The starting design was a 121-residue nanobody modelled against the iron donor protein CyaY from Candidatus Megaera. It lay across the target's β-strands and two adjoining loops. Nothing was measured in a laboratory: the structures were predicted, and each effect was judged from those predictions.

Target sequence: MINDKDFAKEVTRIINLIAKTIEDNDITGNIDVDVNGDILNITTQSGIFVLNKQASVKEIWLSSPVSGPYHFLHDGKSWKSKSGKELFSVLSKDLDIQIKDLL

Starting nanobody, numbered sequentially rather than by an antibody scheme: QVQLVESGGGLVQAGGSLRLSCAASGFTVYNENMHWYRQAPGKEREWVAAIAAGSDVTHYADSVKGRFTISRDNAKNTVYLQMNSLKPEDTAVYYCNVMVLIGGSYMEEYWGQGTQVTVSS

Modelled complex:
């Protein structure tokens, strides 16, 4: 189980990684990314994605206008929902942009 | 307090239609991504449809695309699911869902109590 300090650092890293990847790969310029503290807003033609840390349960929550809400928990390697969906895979599919974690 | 109340479920013959309602209070439905889910007995809850915050953009699961329509009435603060060409496999409890950002710091997720839809062959 990730501790509180490492969780906060990891979420900040992930939010910035996602934001930069989207900005670098938004060829059409149709996606607006806004980082405000621990909240990532992604405005697209498909709607608005909201991603935020949920410190009380050490999860990342995603409101996807395309595929629904997710609660992602870190299993030591990646962020997984209860159904086994992986955070970066969900975002990549829903945004049609390859987003992957740094290895 | 955020509250979601589904209604409009019932028993209908295959090929028939139903319109579900999700009456919301404690937030403005136009400002949030609103979703319909369903859960058949013994199955996991399944996403069905979404209407995006601040727009009329809609999305559907492949299993319902072309048959179901999600819509919103902002004056009534209500989301609808129009279900046409119903099949026995559409039999489930239907739930509406919202995630609301609270005070700009964290999200809360709300579900309604659900409304039963039963499609007879």

In CDR1, Asn33 hydrogen-bonded to target Ser63 and the Ile48 backbone. CDR2 leaned on target Ser46, while His35 and the framework residues Tyr37 and Trp47 covered target Val66 through Pro69. CDR3 lay over the strands, with Met99 and Met107 both resting on target Trp61.

## Mutant 1: positions 97 and 106

The changes p.Asn97Trp and p.Tyr106Leu replaced CDR3 residues that only grazed the target, the first at Pro69 and the second at Asn52 and Gln54. The mutant scored below the starting design and was dropped. Trp97 packed against target Ser63 and Pro69, and Leu106 remained peripheral. However, binder Met99 lost target Pro69 and Met107 lost target Trp61, so the large indole may have displaced useful packing.

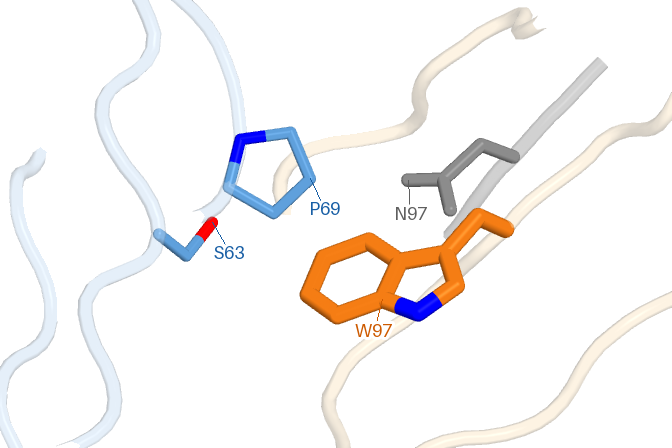
The p.Asn97Trp change beside target Ser63 and Pro69, with the old side chain gray, the new one orange and target residues blue. Dashes in these pictures mark polar contacts in a single prediction; only those that persist from model to model count as bonds in the text.

## Mutant 2: positions 32, 52 and 104

This mutant combined p.Glu32Ala, p.Ala52Gly and p.Gly104Arg. Glu32 had no lasting target contact, Ala52 in CDR2 brushed target Ser46, Gly47 and Pro65, and Gly104 brushed target Ile39. Predicted affinity increased, making this the working design. The new residues made little contact themselves, but binder Asn33 and Ser55 gained hydrogen bonds to the backbones of target Ser63 and Ser46, respectively, while His59 lost its bond to the latter. Removing a methyl group at 52 may have let the loops settle, though no single change could be credited.

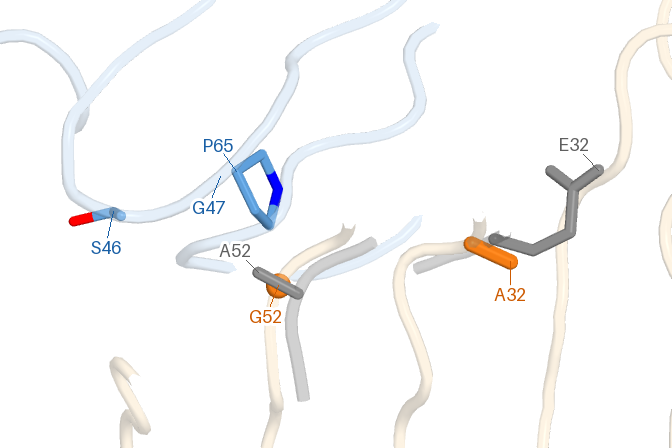
The p.Ala52Gly and p.Glu32Ala changes, with target Ser46, Gly47 and Pro65.

## Mutant 3: positions 33, 35 and 97

Next came p.Asn33Tyr, p.His35Arg and p.Asn97Gln. Asn33 hydrogen-bonded to target Ile48 and Ser63, His35 bonded to the target's Ser64 backbone and packed on Gly68 and Pro69, and Asn97 also met target Pro69. The set was predicted to be very harmful and was discarded. No reliable binding arrangement emerged, perhaps because larger side chains could not fit this close polar network.

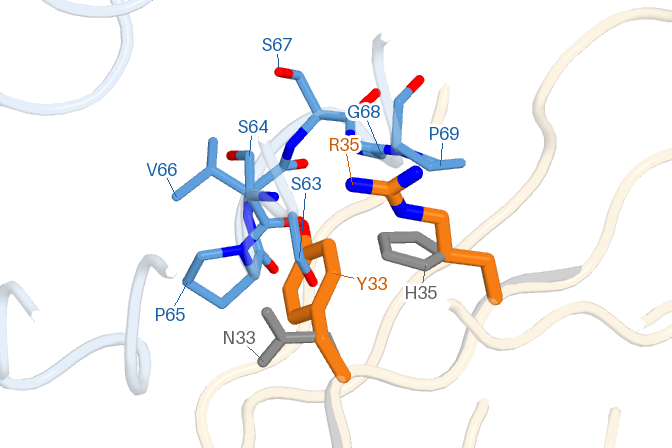
The p.Asn33Tyr and p.His35Arg changes laid onto the earlier design's pose, against target Ser63 through Pro69.

## Mutant 4: positions 108 and 109

In CDR3, p.Glu108Asn and p.Glu109Thr removed two negative charges. Glu108 skimmed target Trp61, while Glu109 lay against target Pro69 and hydrogen-bonded to His71. The pair was computed to be unfavorable and was not kept. Asn108 stayed marginal, and Thr109 retained the hydrogen bond but no longer packed on the proline. Shorter reach or lost charge could have been responsible.

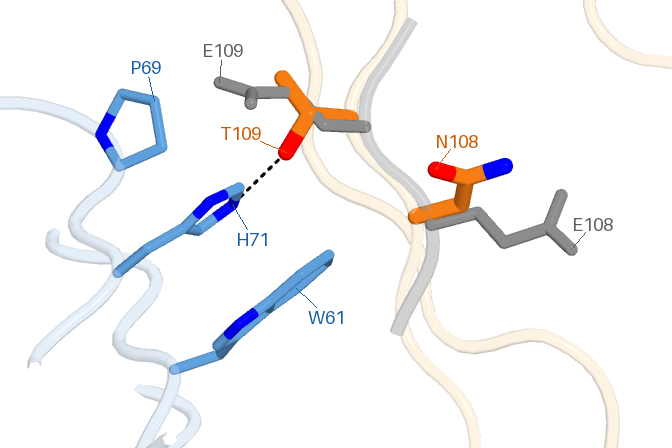
The p.Glu109Thr and p.Glu108Asn changes near target Trp61, Pro69 and His71.

## Mutant 5: position 53

The single change p.Ala53Ser added a hydroxyl to a CDR2 residue resting against target Ile48. It was predicted to improve binding and entered the working design. Ser53 hydrogen-bonded to that residue's backbone, and binder Ser55 shifted its backbone partner from target Ser46 to Gln45. The hydroxyl probably satisfied an available polar group on the strand while adding little bulk.

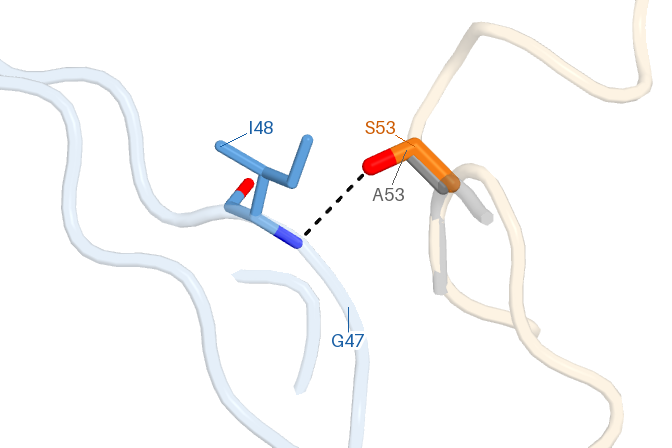
The p.Ala53Ser change beside target Gly47 and Ile48.

## Mutant 6: positions 33, 35 and 105

Here p.Asn33Phe, p.His35Leu and p.Ser105Leu made three polar positions hydrophobic. Asn33 and His35 supplied hydrogen bonds to target Ile48, Ser63 and Ser64, whereas Ser105 lightly touched target Asn52 and Lys53. The mutant scored far below the working design and was set aside. The model could not place it with confidence, plausibly because phenylalanine and leucine side chains cannot replace those bonds.

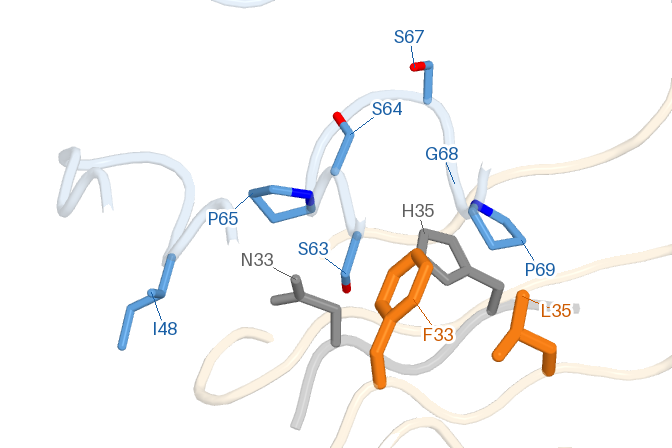
The p.Asn33Phe and p.His35Leu changes, with target Ile48, Ser63, Ser64, Pro65 and Ser67 through Pro69.

## Mutant 7: position 52

With p.Gly52Ala, a methyl group returned to a position just touching target Ser46, Gly47 and Pro65. Predicted affinity decreased sharply, so glycine stayed. Ala52 made the same faint contacts, but binder Ser53 and Ser55 lost their hydrogen bonds to the backbones of target Ile48 and Gln45. Glycine apparently gave CDR2 the room or backbone flexibility to position its serines.

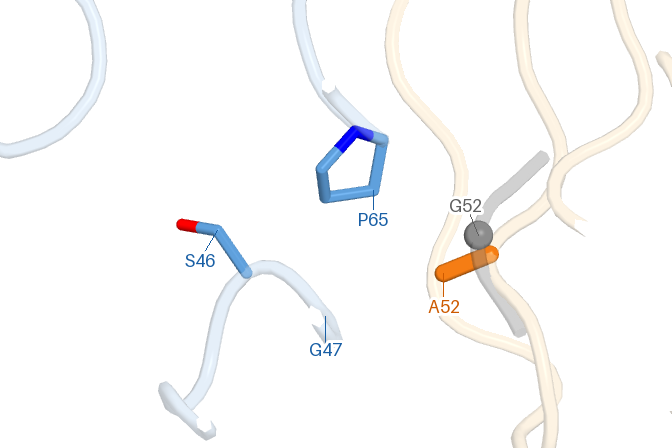
The p.Gly52Ala change facing target Ser46, Gly47 and Pro65.

## Mutant 8: positions 100 and 103

The changes p.Val100Ile and p.Gly103Arg altered two CDR3 residues with no persistent target contact. Together they were predicted to be helpful and were carried forward. Neither new side chain engaged the target steadily, so contacts did not explain the gain. An effect on loop shape or overall charge was possible.

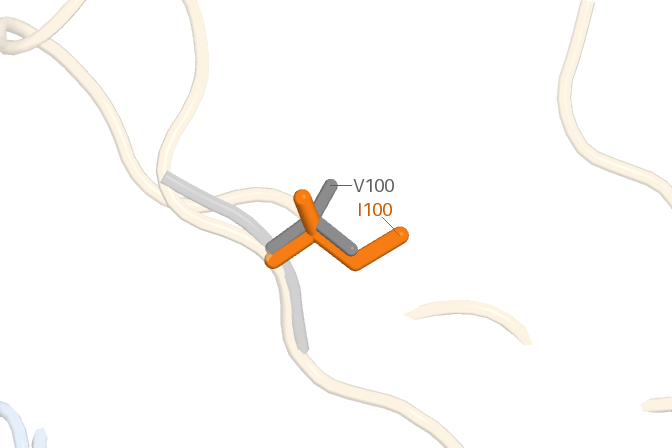
The p.Val100Ile change, with no target residue near enough to draw.

## Mutant 9: positions 99 and 107

Both CDR3 methionines were replaced, by p.Met99Leu and p.Met107Tyr. Met99 covered target Trp61, Ser63 and Pro69, while Met107 covered target Val50, Asn52 and Trp61 and bonded through its backbone to target Gln54. The pair was computed to be strongly unfavorable, and the methionines remained. The replacements packed on the same partners, but the Gln54 bond vanished and CDR2 contacts shifted. Flexible, unbranched side chains may have fitted this surface more closely.

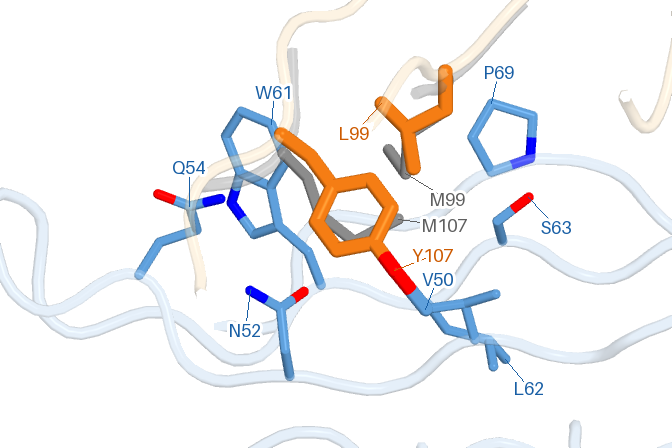
The p.Met107Tyr and p.Met99Leu changes over target Val50, Asn52, Gln54, Trp61 through Ser63, and Pro69.

## Mutant 10: positions 52 and 53

Together, p.Gly52Ala and p.Ser53Ala restored the original CDR2. Gly52 had skimmed target Ser46, Gly47 and Pro65, and Ser53 had bonded to the target's Ile48 backbone. The reversal was predicted to impair binding and was rejected. Ala52 still made only faint contact, Ala53 made none consistently, and binder Ser55 lost target Gln45 and Ser46. The penalty was milder than for p.Gly52Ala alone, suggesting that the two positions were coupled.

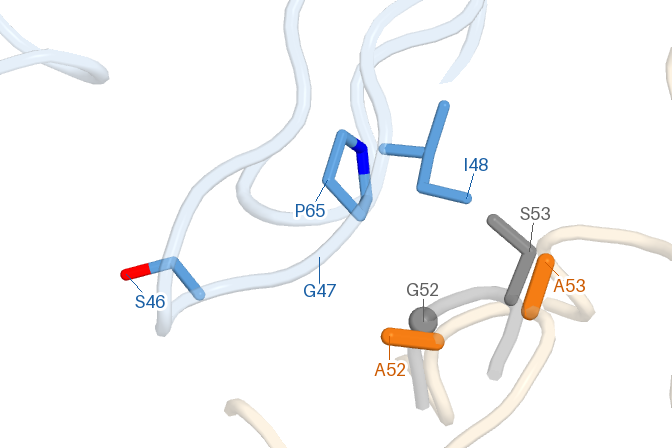
The p.Gly52Ala and p.Ser53Ala changes beside target Ser46 through Ile48 and Pro65.

## Mutant 11: position 33

On its own, p.Asn33Arg replaced the amide that bonded to target Ile48 and Ser63 and sat against Pro65. It was predicted to be severely harmful and was not adopted. No dependable pose was found, so one change here was enough to upset the modelled interface. Arginine can donate hydrogen bonds, but was probably too long to reproduce asparagine's geometry.

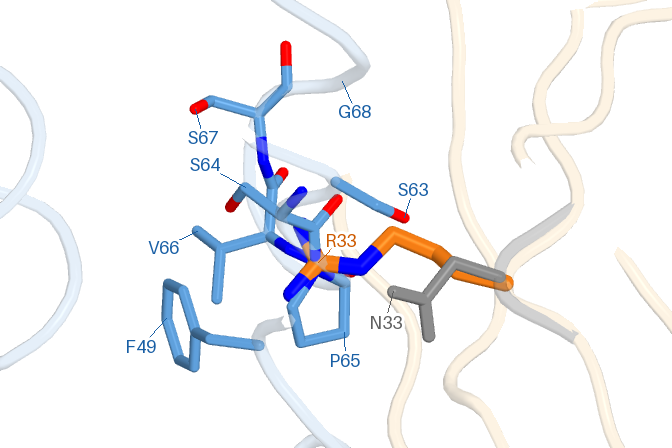
The p.Asn33Arg change laid onto the earlier design's pose, near target Phe49 and Ser63 through Gly68.

## Mutant 12: position 57

The change p.Val57Ala trimmed a CDR2 side chain lying against target Gln45 and Ser46. It was predicted to be harmless but offered no gain, so valine stayed. Ala57 kept only the Ser46 contact, suggesting that packing on target Gln45 contributed little.

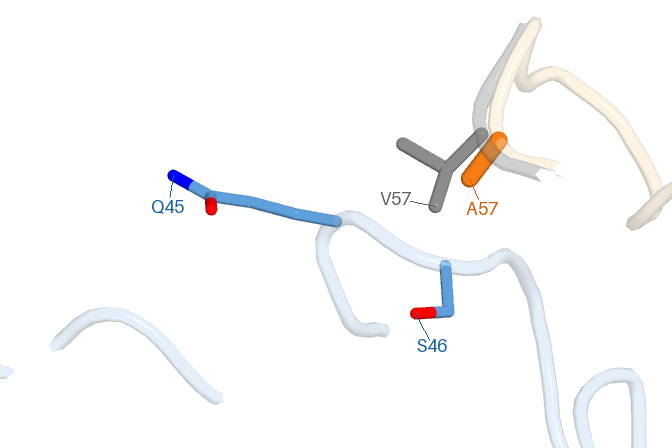
The p.Val57Ala change next to target Gln45 and Ser46.

## Mutant 13: positions 33, 53 and 106

This mutant carried p.Asn33Ala, p.Ser53Gly and p.Tyr106Arg. Asn33 and Ser53 both bonded to the target's Ile48 backbone, Asn33 also held target Ser63, and Tyr106 grazed target Asn52 and Gln54. Predicted affinity decreased greatly, and none was kept. Gly53 reached target Ile48 through its own backbone and Arg106 stayed peripheral, but Ala33 retained only packing on target Pro65. Losing the amide's hydrogen bonds was a likely contributor.

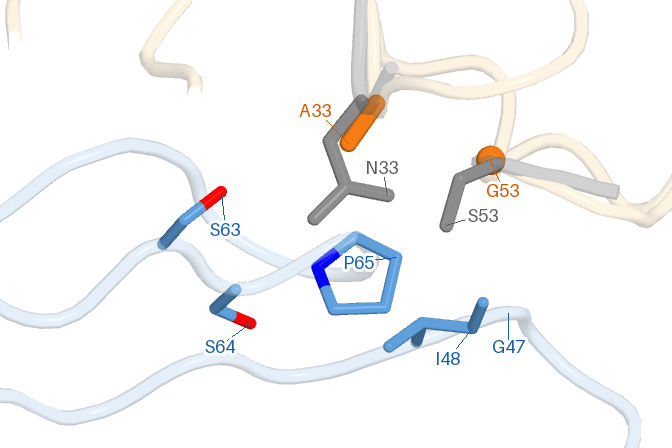
The p.Asn33Ala and p.Ser53Gly changes, with target Gly47, Ile48 and Ser63 through Pro65.

## Mutant 14: positions 53 and 101

The changes p.Ser53Asp and p.Leu101Ile affected the serine bonded to target Ile48 and a CDR3 leucine resting on target Ile39. The mutant scored far below the working design, which was retained. Ile101 packed on target Ile39 and Val50, while Asp53 touched target Ile48 without a hydrogen bond. A charged aspartate cannot donate such a bond, which may explain the loss, although the isoleucine could have contributed.

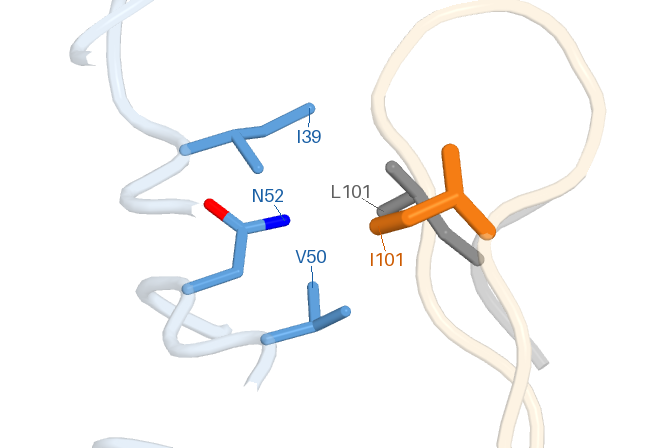
The p.Leu101Ile change among target Ile39, Val50 and Asn52.

## Mutant 15: positions 97, 104 and 105

CDR3 received p.Asn97Phe, p.Arg104His and p.Ser105Lys. Asn97 packed on target Pro69, Arg104 brushed target Ile39, and the Ser105 backbone bonded to target Asn52. The combination was computed to be unfavorable and was dropped. All three contacts survived, but binder His35 and His59 lost their hydrogen bonds to target Ser64 and Ser46. As in mutant 1, an aromatic ring at 97 may have disturbed its neighbors.

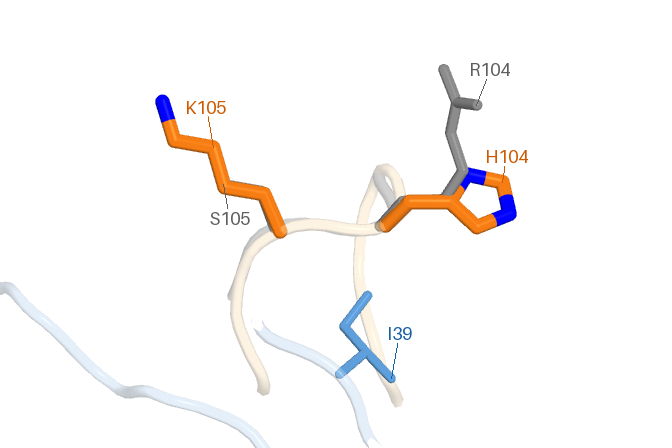
The p.Ser105Lys and p.Arg104His changes near target Ile39.

## Mutant 16: positions 52 and 55

In CDR2, p.Gly52Tyr was paired with p.Ser55Ala. Gly52 lay just within reach of target Ser46, Gly47 and Pro65, while Ser55 bonded to the target's Gln45 backbone and packed on Ser46. The pair was predicted to impair binding severely and was discarded. Tyr52 packed on target Gly47, but Ala55 lost steady contact, and binder Ser53 and His59 lost their hydrogen bonds. The ring probably pushed CDR2 out of place, and the missing hydroxyl may have added to the cost.

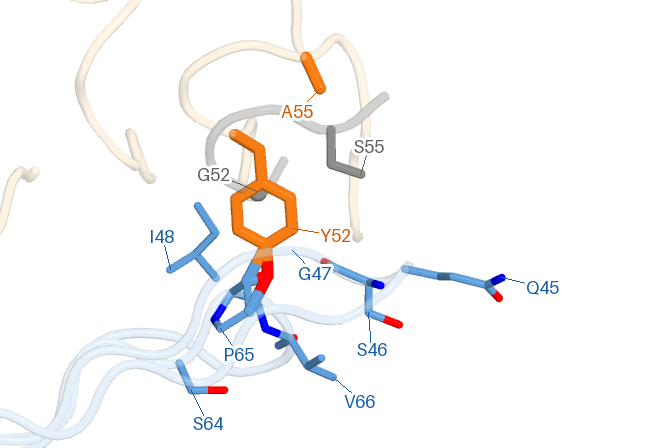
The p.Gly52Tyr and p.Ser55Ala changes beside target Gln45 through Ile48 and Ser64 through Val66.

## What the predictions favored

The best design was mutant 8, carrying p.Glu32Ala, p.Ala52Gly, p.Ala53Ser, p.Val100Ile, p.Gly103Arg and p.Gly104Arg. It scored far above the start, and its interface was predicted with confidence.

Final sequence: QVQLVESGGGLVQAGGSLRLSCAASGFTVYNANMHWYRQAPGKEREWVAAIGSGSDVTHYADSVKGRFTISRDNAKNTVYLQMNSLKPEDTAVYYCNVMILIRRSYMEEYWGQGTQVTVSS

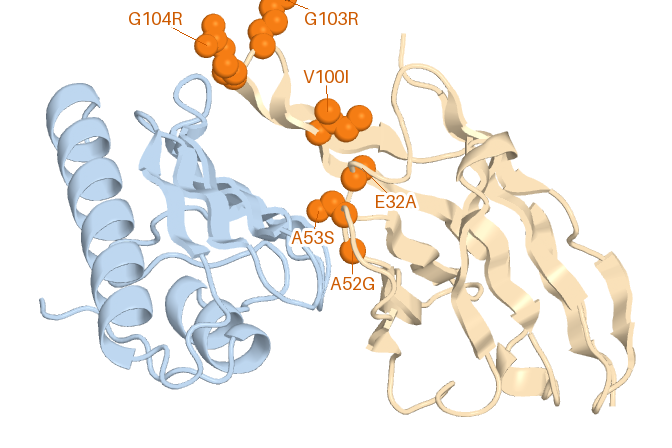
The final complex, with the target pale blue, the binder pale orange and side chains that differ from the start as orange spheres.

The predictions favored compact hydrogen-bonding side chains facing the target's backbone. Binder Asn33 held target Ile48 and Ser63, with His35 beside it at target Ser64. In CDR2, Gly52 appeared to let Ser53 and Ser55 reach target Ile48 and Gln45, while position 57 tolerated alanine.

Over the target's strands, the predictions favored flexible hydrophobic packing by binder Met99 and Met107 around target Trp61, with Leu101 on target Ile39 and Glu109 reaching target Pro69 and His71. These preferences were less certain because they came from combined changes.

The clearest things to avoid were replacing binder Asn33 and adding a side chain at 52. Aromatics at 97 and aspartate at 53 were also suspect, though neither was tested alone. Extra packing was not predicted to pay when existing hydrogen bonds were lost.